The binder covers a broad surface of a lipocalin-like protein from Hymenobacter, made of beta strands and neighbouring loops and short helices. Hydrophobic side chains cluster on the strands, with many acidic residues around them.

Target sequence: MKRLPIAILALACAFTGCKKEEEAAPSKTSLLTARNWRLIADVSSITSGGKTTSYDEFADYDECEKDNFTKFSSDKKVTVDEGKLKCDPNGDQQSSGTWDFNSDQTKLLLDSPDLGGVVIPFELVELGANTMKLRITQTLGADSYSEIYTFSAL

Starting binder, a 64-residue minibinder: MSEKRTERLERKAKRILSFLENAAEKNGDDDDELLEELIKIFFFLLFASSFFGFHFSSFSFEKQ

Predicted complex (target, then binder):
């Protein structure tokens, strides 16, 4: 019985799914909270009559909006920081809200008192060490509006 | 508050409204409860659009 199955038991890894010490699948919470995130793309799409038309929303952003960054904390706080270029020199440097995952971790639920306390469920399309993609979708009949926000880790 | 940021959000709001109006027309004239739902969808999409690029409590909808 030699290989004490790695008494390491690296409990920090959900070791039931890990075969080695340096698993490449950290938890979604760890990925979300490990880095600050900067928005690098924002594409909206409308599907109607089987045809999809897209718009590059990020190209329409002001430069002062492109330097913002978002931080998710393990205590469920989320902040959006204005970065080096503030759009409103009299505004706050940060705004804050709360985040959580839904029960199956397919959505990131964001809430901000600054936006009236509305909980916004973003689909978690991608969350890795360096990239996060969030989608919001609204369907009305056979037509749909969707928007994908792409973030890069800082 | 940057005037360019406000103008951007207004342009986006117009695109969202255009989507909602066109979709409502395709669903016929069932506009009674549909109007209330369209208003909710409009603000939901606008709030989502504001979360990462714009932070202001004064943009919440207390009629200030």
């Amino acid at each position: 019985m030699k290989r004490l199955p790695i008494a390491i038991l690296a409990l920090a890894c959900a070791f039931t799914g890990c075969k080695k010490e340096e698993e490449a699948a950290p938890s979604k919470t760890s990925l979300l909270t490990a880095r600050n995130w900067r928005l690098i793309a924002d594409v909206s799409s409308i599907t109607s009559g089987g045809k999809t038309t897209s718009y590059d929303e990020f190209a329409d952003y002001d430069e002062c909006e492109k330097d913002n960054f978002t931080k998710f904390s393990s205590d469920k706080k989320v902040t959006v920081d204005e970065g080096k270029l503030k759009c409103d020199p009299n505004g706050d440097q940060q705004s804050s809200g709360t985040w959580d995952f839904n029960s199956d971790q397919t959505k990131l639920l964001l809430d901000s008192p600054d936006l009236g306390g509305v909980v916004i469920p973003f689909e978690l399309v991608e969350l890795g060490a360096n990239t996060m993609k969030l989608r919001i979708t609204q369907t009305l009949g056979a037509d749909s509006y969707s928007e994908i926000y792409t973030f890069s880790a800082l | 508050m940057s005037e360019k940021r406000t103008e951007r959000l207004e342009r986006k709001a117009k695109r969202i409204l255009s989507f909602l109006e066109n979709a409502a027309e395709k669903n016929g004239d069932d506009d009674d409860e549909l109007l209330e739902e369209l208003i909710k969808i409009f603000f939901f999409l606008l709030f989502a659009s504001s979360f990462f690029g714009f932070h202001f409590s004064s943009f919440s909808f207390e009629k200030q």

All structures here are computer models, and the effects on binding are predicted from their interfaces, not measured. Each variant is compared with the template, the best design so far. Edited residues always belong to the binder.

## Variant 1: Arg5

What happens when Arg5, in helix 1, is changed to Trp?

Result: The edit is predicted to be tolerated, and the template stays. Trp keeps Arg's contacts with target Glu65 and Cys87 but cannot form its salt bridge to Glu82, which therefore seems dispensable.

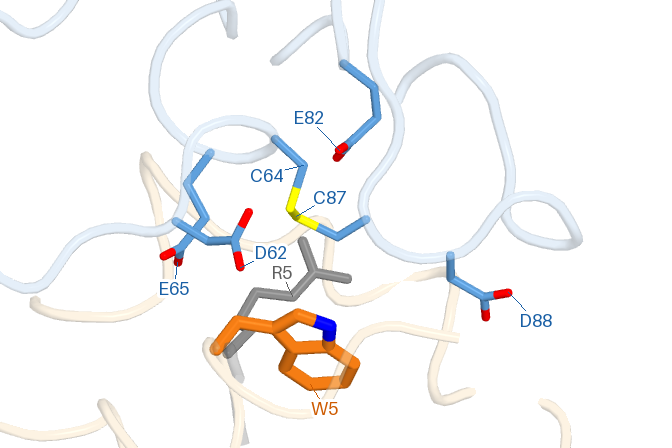
Arg5 to Trp near target Glu65, Glu82 and Cys87, with the old side chain gray, the new one orange and target residues blue. The close-ups each come from a single predicted structure, whose polar contacts are dashed; a bond that most other predictions lack is treated as absent in the text.

## Variant 2: Arg15 and Ser57

How do Arg15 to Phe in helix 1 and Ser57 to Lys in helix 3 fare together?

Result: The modelled interface holds level. Arg15 lay against target Tyr55 and paired with Glu57; Phe instead meets Ser44, Ser45, Ile46 and Tyr145. Binder Lys12 picks up the salt bridge to target Glu57, perhaps compensating. Lys57 touches target Asp114, as Ser did.

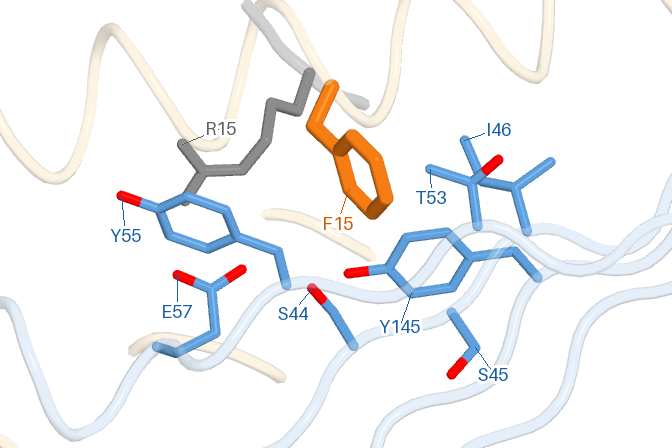
Arg15 to Phe, with target Ile46, Tyr55, Glu57 and Tyr145.

## Variant 3: Phe52

What follows from Phe52 to Ile, in the loop after helix 2?

Result: Binding is about as likely, by the model. Ile retains target Phe122 and Phe151 while trading Leu110 and Leu134 for Leu39 and Tyr149. This hydrophobic pocket apparently accepts more than one shape.

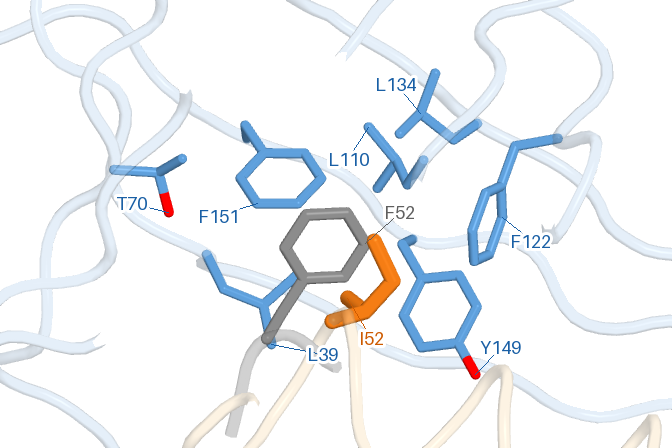
Phe52 to Ile among target Leu39, Leu110, Phe122, Tyr149 and Phe151.

## Variant 4: Arg5

Does Arg5 to Lys make a difference?

Result: The prediction hardly moves. Lys preserves the positive charge but contacts only target Glu65, losing Cys87 and the salt bridge to Glu82. Again, that ion pair looks optional.

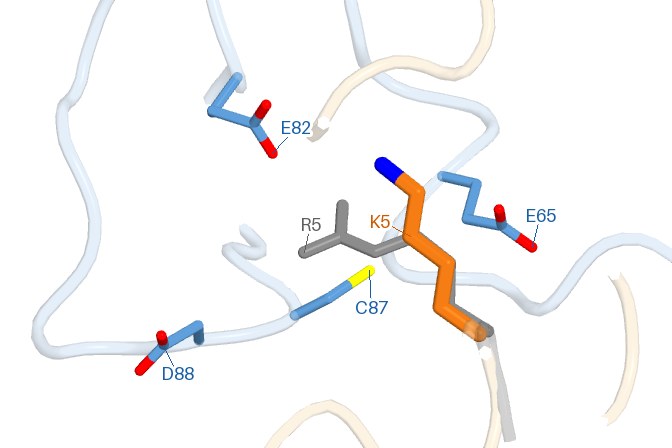
Arg5 to Lys beside target Glu65, Glu82 and Cys87.

## Variant 5: Lys12 and Ile41

What is the effect of Lys12 to Leu in helix 1 with Ile41 to Val in helix 2?

Result: The pair is predicted to be tolerated. Leu gives up Lys12's salt bridges to target Asp42 and Glu147 and only grazes the surface, while Val41 still reaches target Gln138. New hydrogen bonds, from binder Ser2 to target Asp62 and binder Ser49 to target Glu147 and Tyr149, may offset the loss.

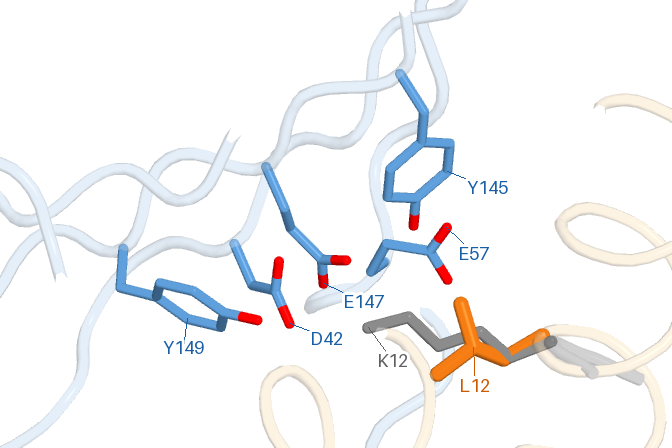
Lys12 to Leu, facing target Asp42, Glu57 and Glu147.

## Variant 6: Ile41 and His55

What if Ile41 to Val accompanies His55 to Asn in helix 3?

Result: The modelled interface is essentially unchanged. Val again preserves contact with target Gln138. His55 touched target Ser95 and hydrogen-bonded to Glu82; Asn bonds to the backbone of target Asp92 instead, plausibly an even polar exchange.

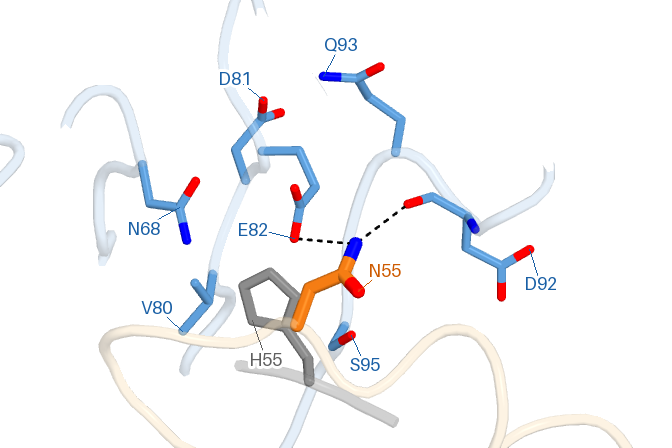
His55 to Asn near target Glu82, Asp92 and Ser95.

## Variant 7: Lys4

How does Lys4 to His, early in helix 1, compare?

Result: By the model, binding is neither more nor less likely. Both side chains rest against target Asp62, suggesting that a full positive charge is unnecessary here.

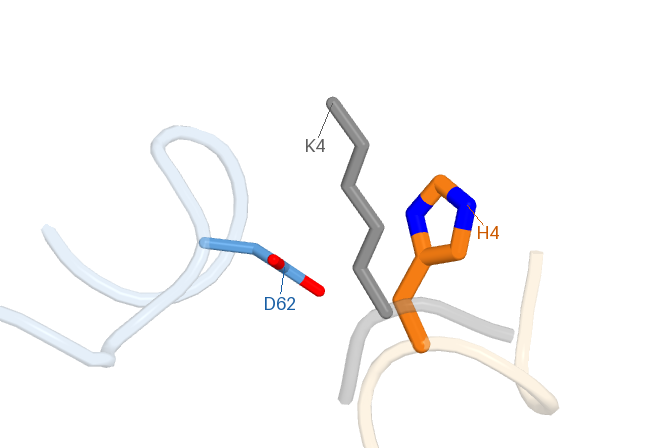
Lys4 to His beside target Asp62.

## Variant 8: Lys12 and Phe44

What do Lys12 to Glu and Phe44 to Asn, in helix 2, do together?

Result: The modelled interface deteriorates, and both edits are dropped. Where Lys formed salt bridges, Glu puts negative charge near target Asp42, Glu57 and Glu147. Phe44 covered target Ile120, Pro121 and Ile136, a nonpolar patch that Asn scarcely reaches. Repulsion and lost packing are both plausible causes.

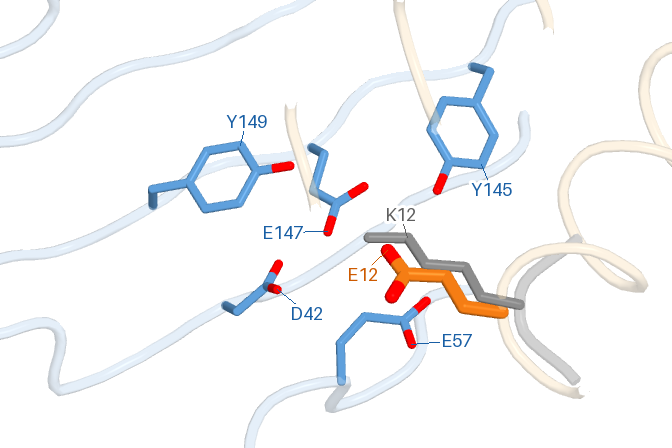
Lys12 to Glu among target Asp42, Glu57 and Glu147.

## Variant 9: Phe51

What happens with Phe51 to Glu in helix 2?

Result: The model predicts that it is tolerated. Phe contacted target Leu110, Ser112 and Leu115; Glu touches Val80 and hydrogen-bonds to Asn68. Binder Phe54 gains contact with target Val78 and Val80, which may replace some hydrophobic packing.

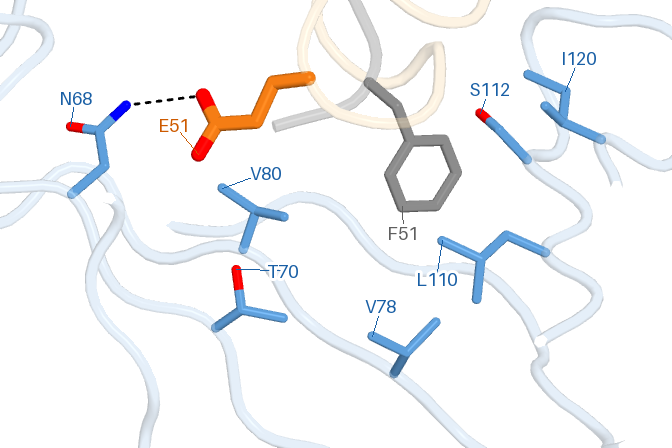
Phe51 to Glu, with target Asn68, Val80, Leu110 and Ser112.

## Variant 10: Phe19 and Phe51

How does the combination of Phe19 to Val in helix 1 and Phe51 to Leu fare?

Result: This variant is less likely to bind, by the model, and is set aside. Phe19 spanned target Ile46, Asp143, Ser144 and Tyr145, whereas Val reaches only Ile46. Leu51 finds hydrophobic partners in target Leu110, Ile120 and Phe122. Since position 51 accepted even Glu, the smaller residue at 19 is the likelier cause, though it is not tested alone.

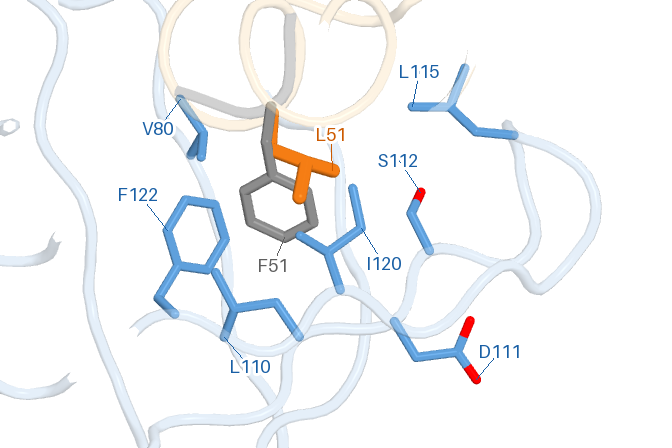
Phe51 to Leu near target Leu110, Ile120 and Phe122.

## Variant 11: Phe44

What does Phe44 to Gly do?

Result: The modelled interface fares about the same. Gly makes no lasting contact with the target, though binder Leu45 gains target Ile136 and binder Phe51 gains target Val78. The ring seems to contribute less than its contacts suggest.

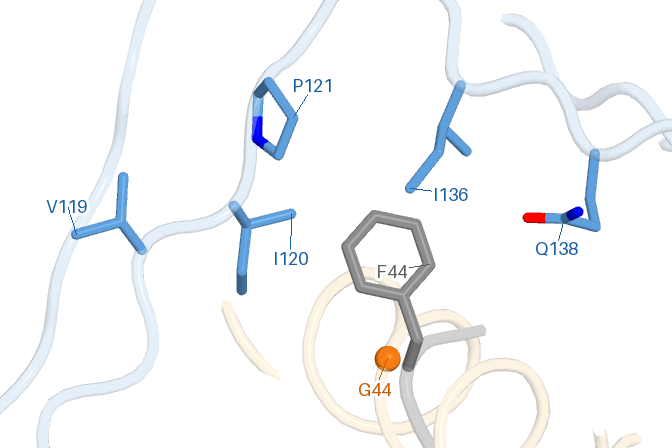
Phe44 to Gly, opposite target Ile120, Pro121 and Ile136.

## Variant 12: Phe44

And what does Phe44 to Leu do?

Result: The edit is predicted to be advantageous, and this variant becomes the template. Leu keeps the contacts with target Ile120, Pro121 and Ile136. Binder Leu38, Leu45 and Phe51 also gain target Leu140, Ile136 and Val80, respectively. Leu may let the helix settle better than Phe does, while still covering the patch that Gly vacates.

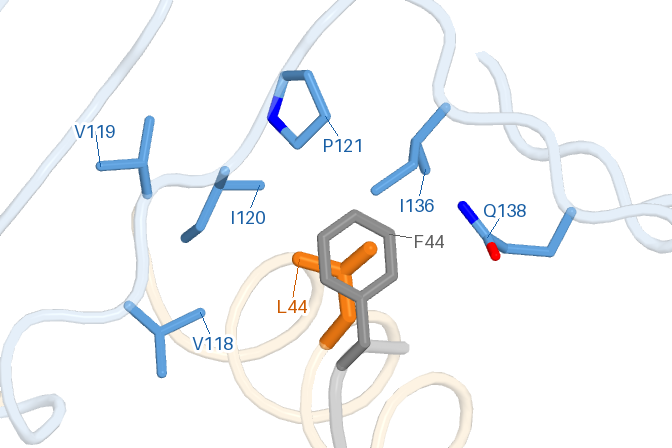
Phe44 to Leu against target Ile120, Pro121 and Ile136.

## Variant 13: Lys12

With Leu44 in place, what follows from Lys12 to Tyr?

Result: The modelled interface deteriorates, so Lys stays. Tyr touches target Glu57 and hydrogen-bonds to Glu147, but the salt bridges to Asp42 and Glu147 disappear. Binder Leu44, Phe51 and Phe52 also lose contacts. Because the variant with Leu12 held level, lost charge may not be the whole explanation; the bulky ring may disturb the fit.

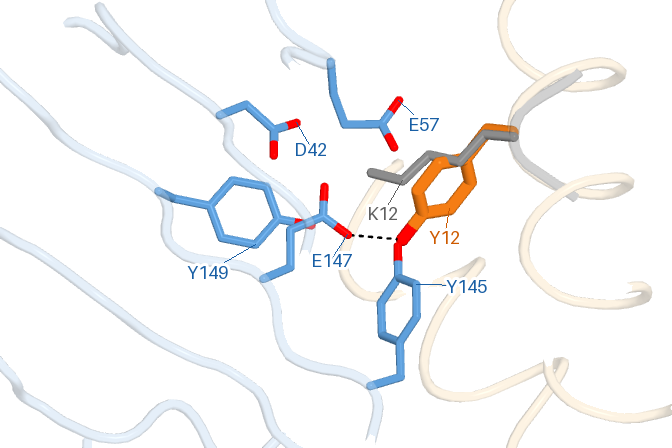
Lys12 to Tyr, with target Asp42, Glu57 and Glu147.

## Variant 14: Arg5 and Gly53

What comes of Arg5 to Gln with Gly53 to Thr, in the loop after helix 2?

Result: The modelled interface improves, and both edits enter the template. Gln retains target Glu65 and Cys87 and adds a hydrogen bond to Glu65. Gly53 only brushed the target, whereas Thr sits against its Tyr61 and Glu65. Binder His55 also gains a hydrogen bond to target Glu82. Either edit, or both, could supply the benefit.

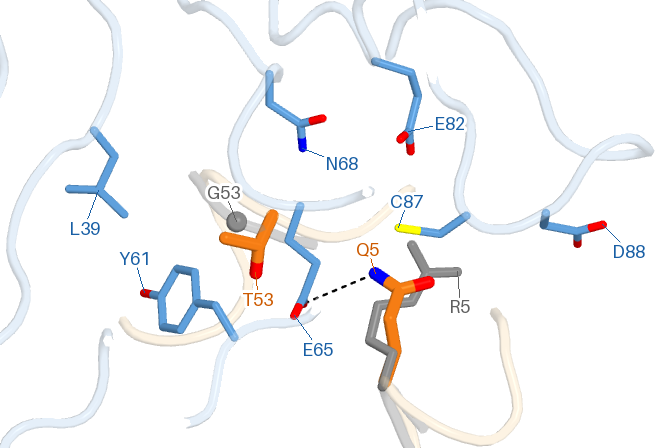
Arg5 to Gln and Gly53 to Thr around target Tyr61, Glu65 and Cys87.

## Variant 15: Phe19 and Leu45

What is the outcome of Phe19 to Leu with Leu45 to His in helix 2?

Result: The pair is predicted to be severely damaging and is discarded. Leu19 holds target Ile46 and Tyr145 but loses Asp143 and Ser144. His45 keeps target Ile136 and Tyr145, trades Gln138 for Ser146 and hydrogen-bonds to Glu147, while binder Ala48 loses target Ile136. Reduced coverage at 19 and a polar ring amid hydrophobic packing could both contribute.

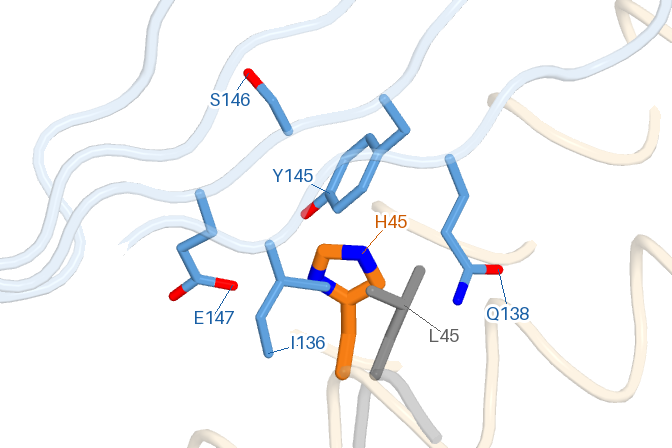
Leu45 to His near target Ile136, Gln138, Tyr145 and Glu147.

## Variant 16: Lys26 and Phe56

How do Lys26 to Tyr in helix 1 and Phe56 to Arg in helix 3 compare with the template?

Result: Predicted binding is much the same, and the template stands. Tyr loses Lys26's hydrogen bond to target Ser48 and salt bridge to Asp143. Phe56 lay against target Ser112, Asp114 and Leu115, while Arg only skims the area. The contacts do not explain why these losses cost so little.

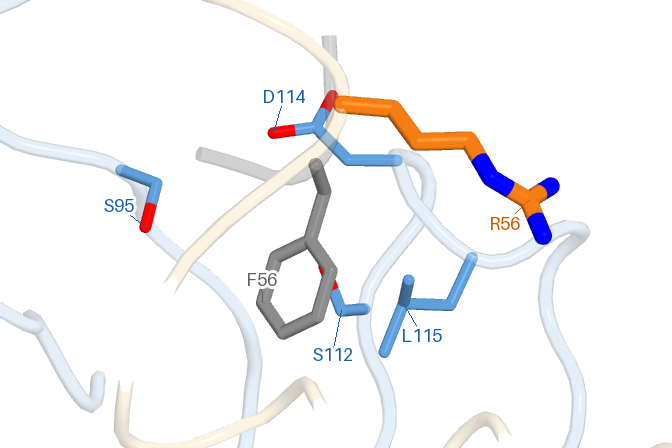
Phe56 to Arg beside target Ser112, Asp114 and Leu115.

## Variant 17: Ser49 and Phe52

What happens when Ser49 to Leu in helix 2 joins Phe52 to Val?

Result: The variant is far less likely to bind, by the model, and is not kept. Position 49 loses its backbone hydrogen bond to target Tyr149, and position 52 its backbone bond to target Asn68. Val keeps target Phe122 but exchanges Leu110 and Phe151 for Leu39 and Tyr149. Binder Phe51, Thr53 and His55 lose contacts too, suggesting that the segment shifts. Ile52 was tolerated earlier, so Val may be too small, Leu49 too large, or both.

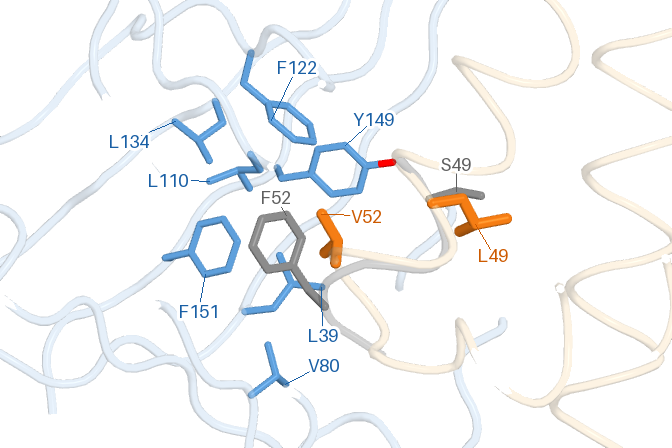
Phe52 to Val and Ser49 to Leu, with target Leu110, Phe122, Tyr149 and Phe151.

## Variant 18: Ala23 and Phe54

What do Ala23 to Ile in helix 1 and Phe54 to Arg, in the loop before helix 3, bring?

Result: The modelled interface improves, and both edits are carried forward. Ile23 touches target Leu140 and Asp143, as Ala did. Phe54 made only glancing contact with target Ser95. Arg lies along target Val80, forms a salt bridge with Glu82, and hydrogen-bonds to Ser95 and the backbone of Asp92, Gln93 and Gln94. This network plausibly drives the gain, although Ile23's share is not separated.

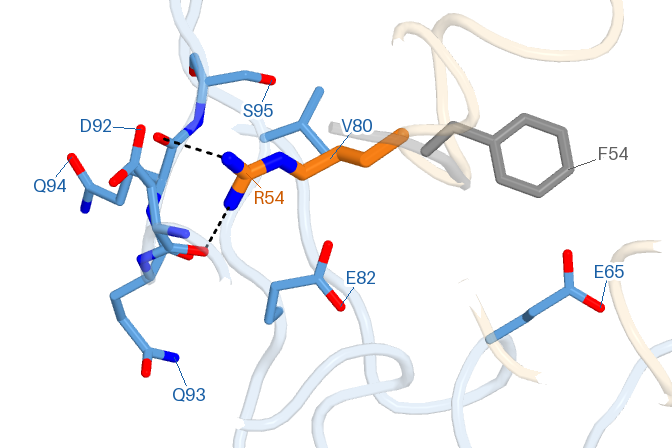
Phe54 to Arg among target Glu82, Asp92, Gln93, Gln94 and Ser95.

## The final design

The best design overall is variant 18, which carries Arg5 to Gln, Ala23 to Ile, Phe44 to Leu, Gly53 to Thr and Phe54 to Arg. The model is confident in its interface and ranks it far above the starting design.

Final sequence: MSEKQTERLERKAKRILSFLENIAEKNGDDDDELLEELIKIFFLLLFASSFFTRHFSSFSFEKQ

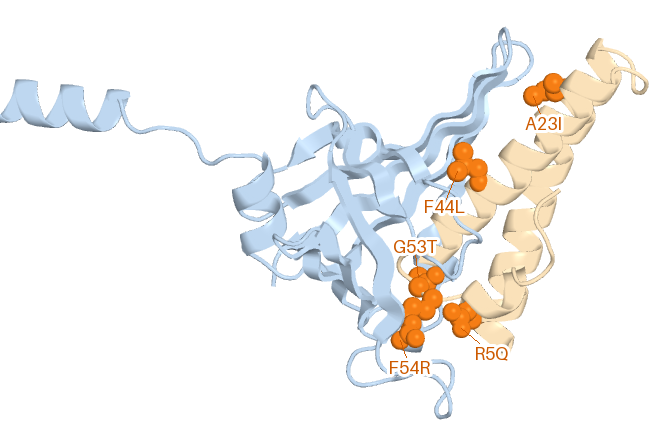
The whole final complex, with the target pale blue, the binder pale orange and side chains that differ from the start as orange spheres.

## What this target wants

The predictions favor hydrophobic side chains over the target's strands: binder Leu44 against target Ile120, Pro121 and Ile136, Leu45 beside it, Phe19 across target Ile46 and Tyr145, and Phe or Ile at 52 against target Phe122 and Phe151.

Around that core, they favor binder Lys12 facing target Asp42 and Glu147, Gln5 together with Thr53 at target Glu65, and Arg54, introduced with Ile23, reaching target Glu82 and the nearby backbone. Binder positions 4, 15, 26, 41, 55, 56 and 57 accept the substitutions tried, and several salt bridges appear expendable.

The model disfavors Tyr at binder position 12. On evidence from paired edits only, it also argues against Glu12 with Asn44, smaller residues at 19, His45, and Leu49 with Val52.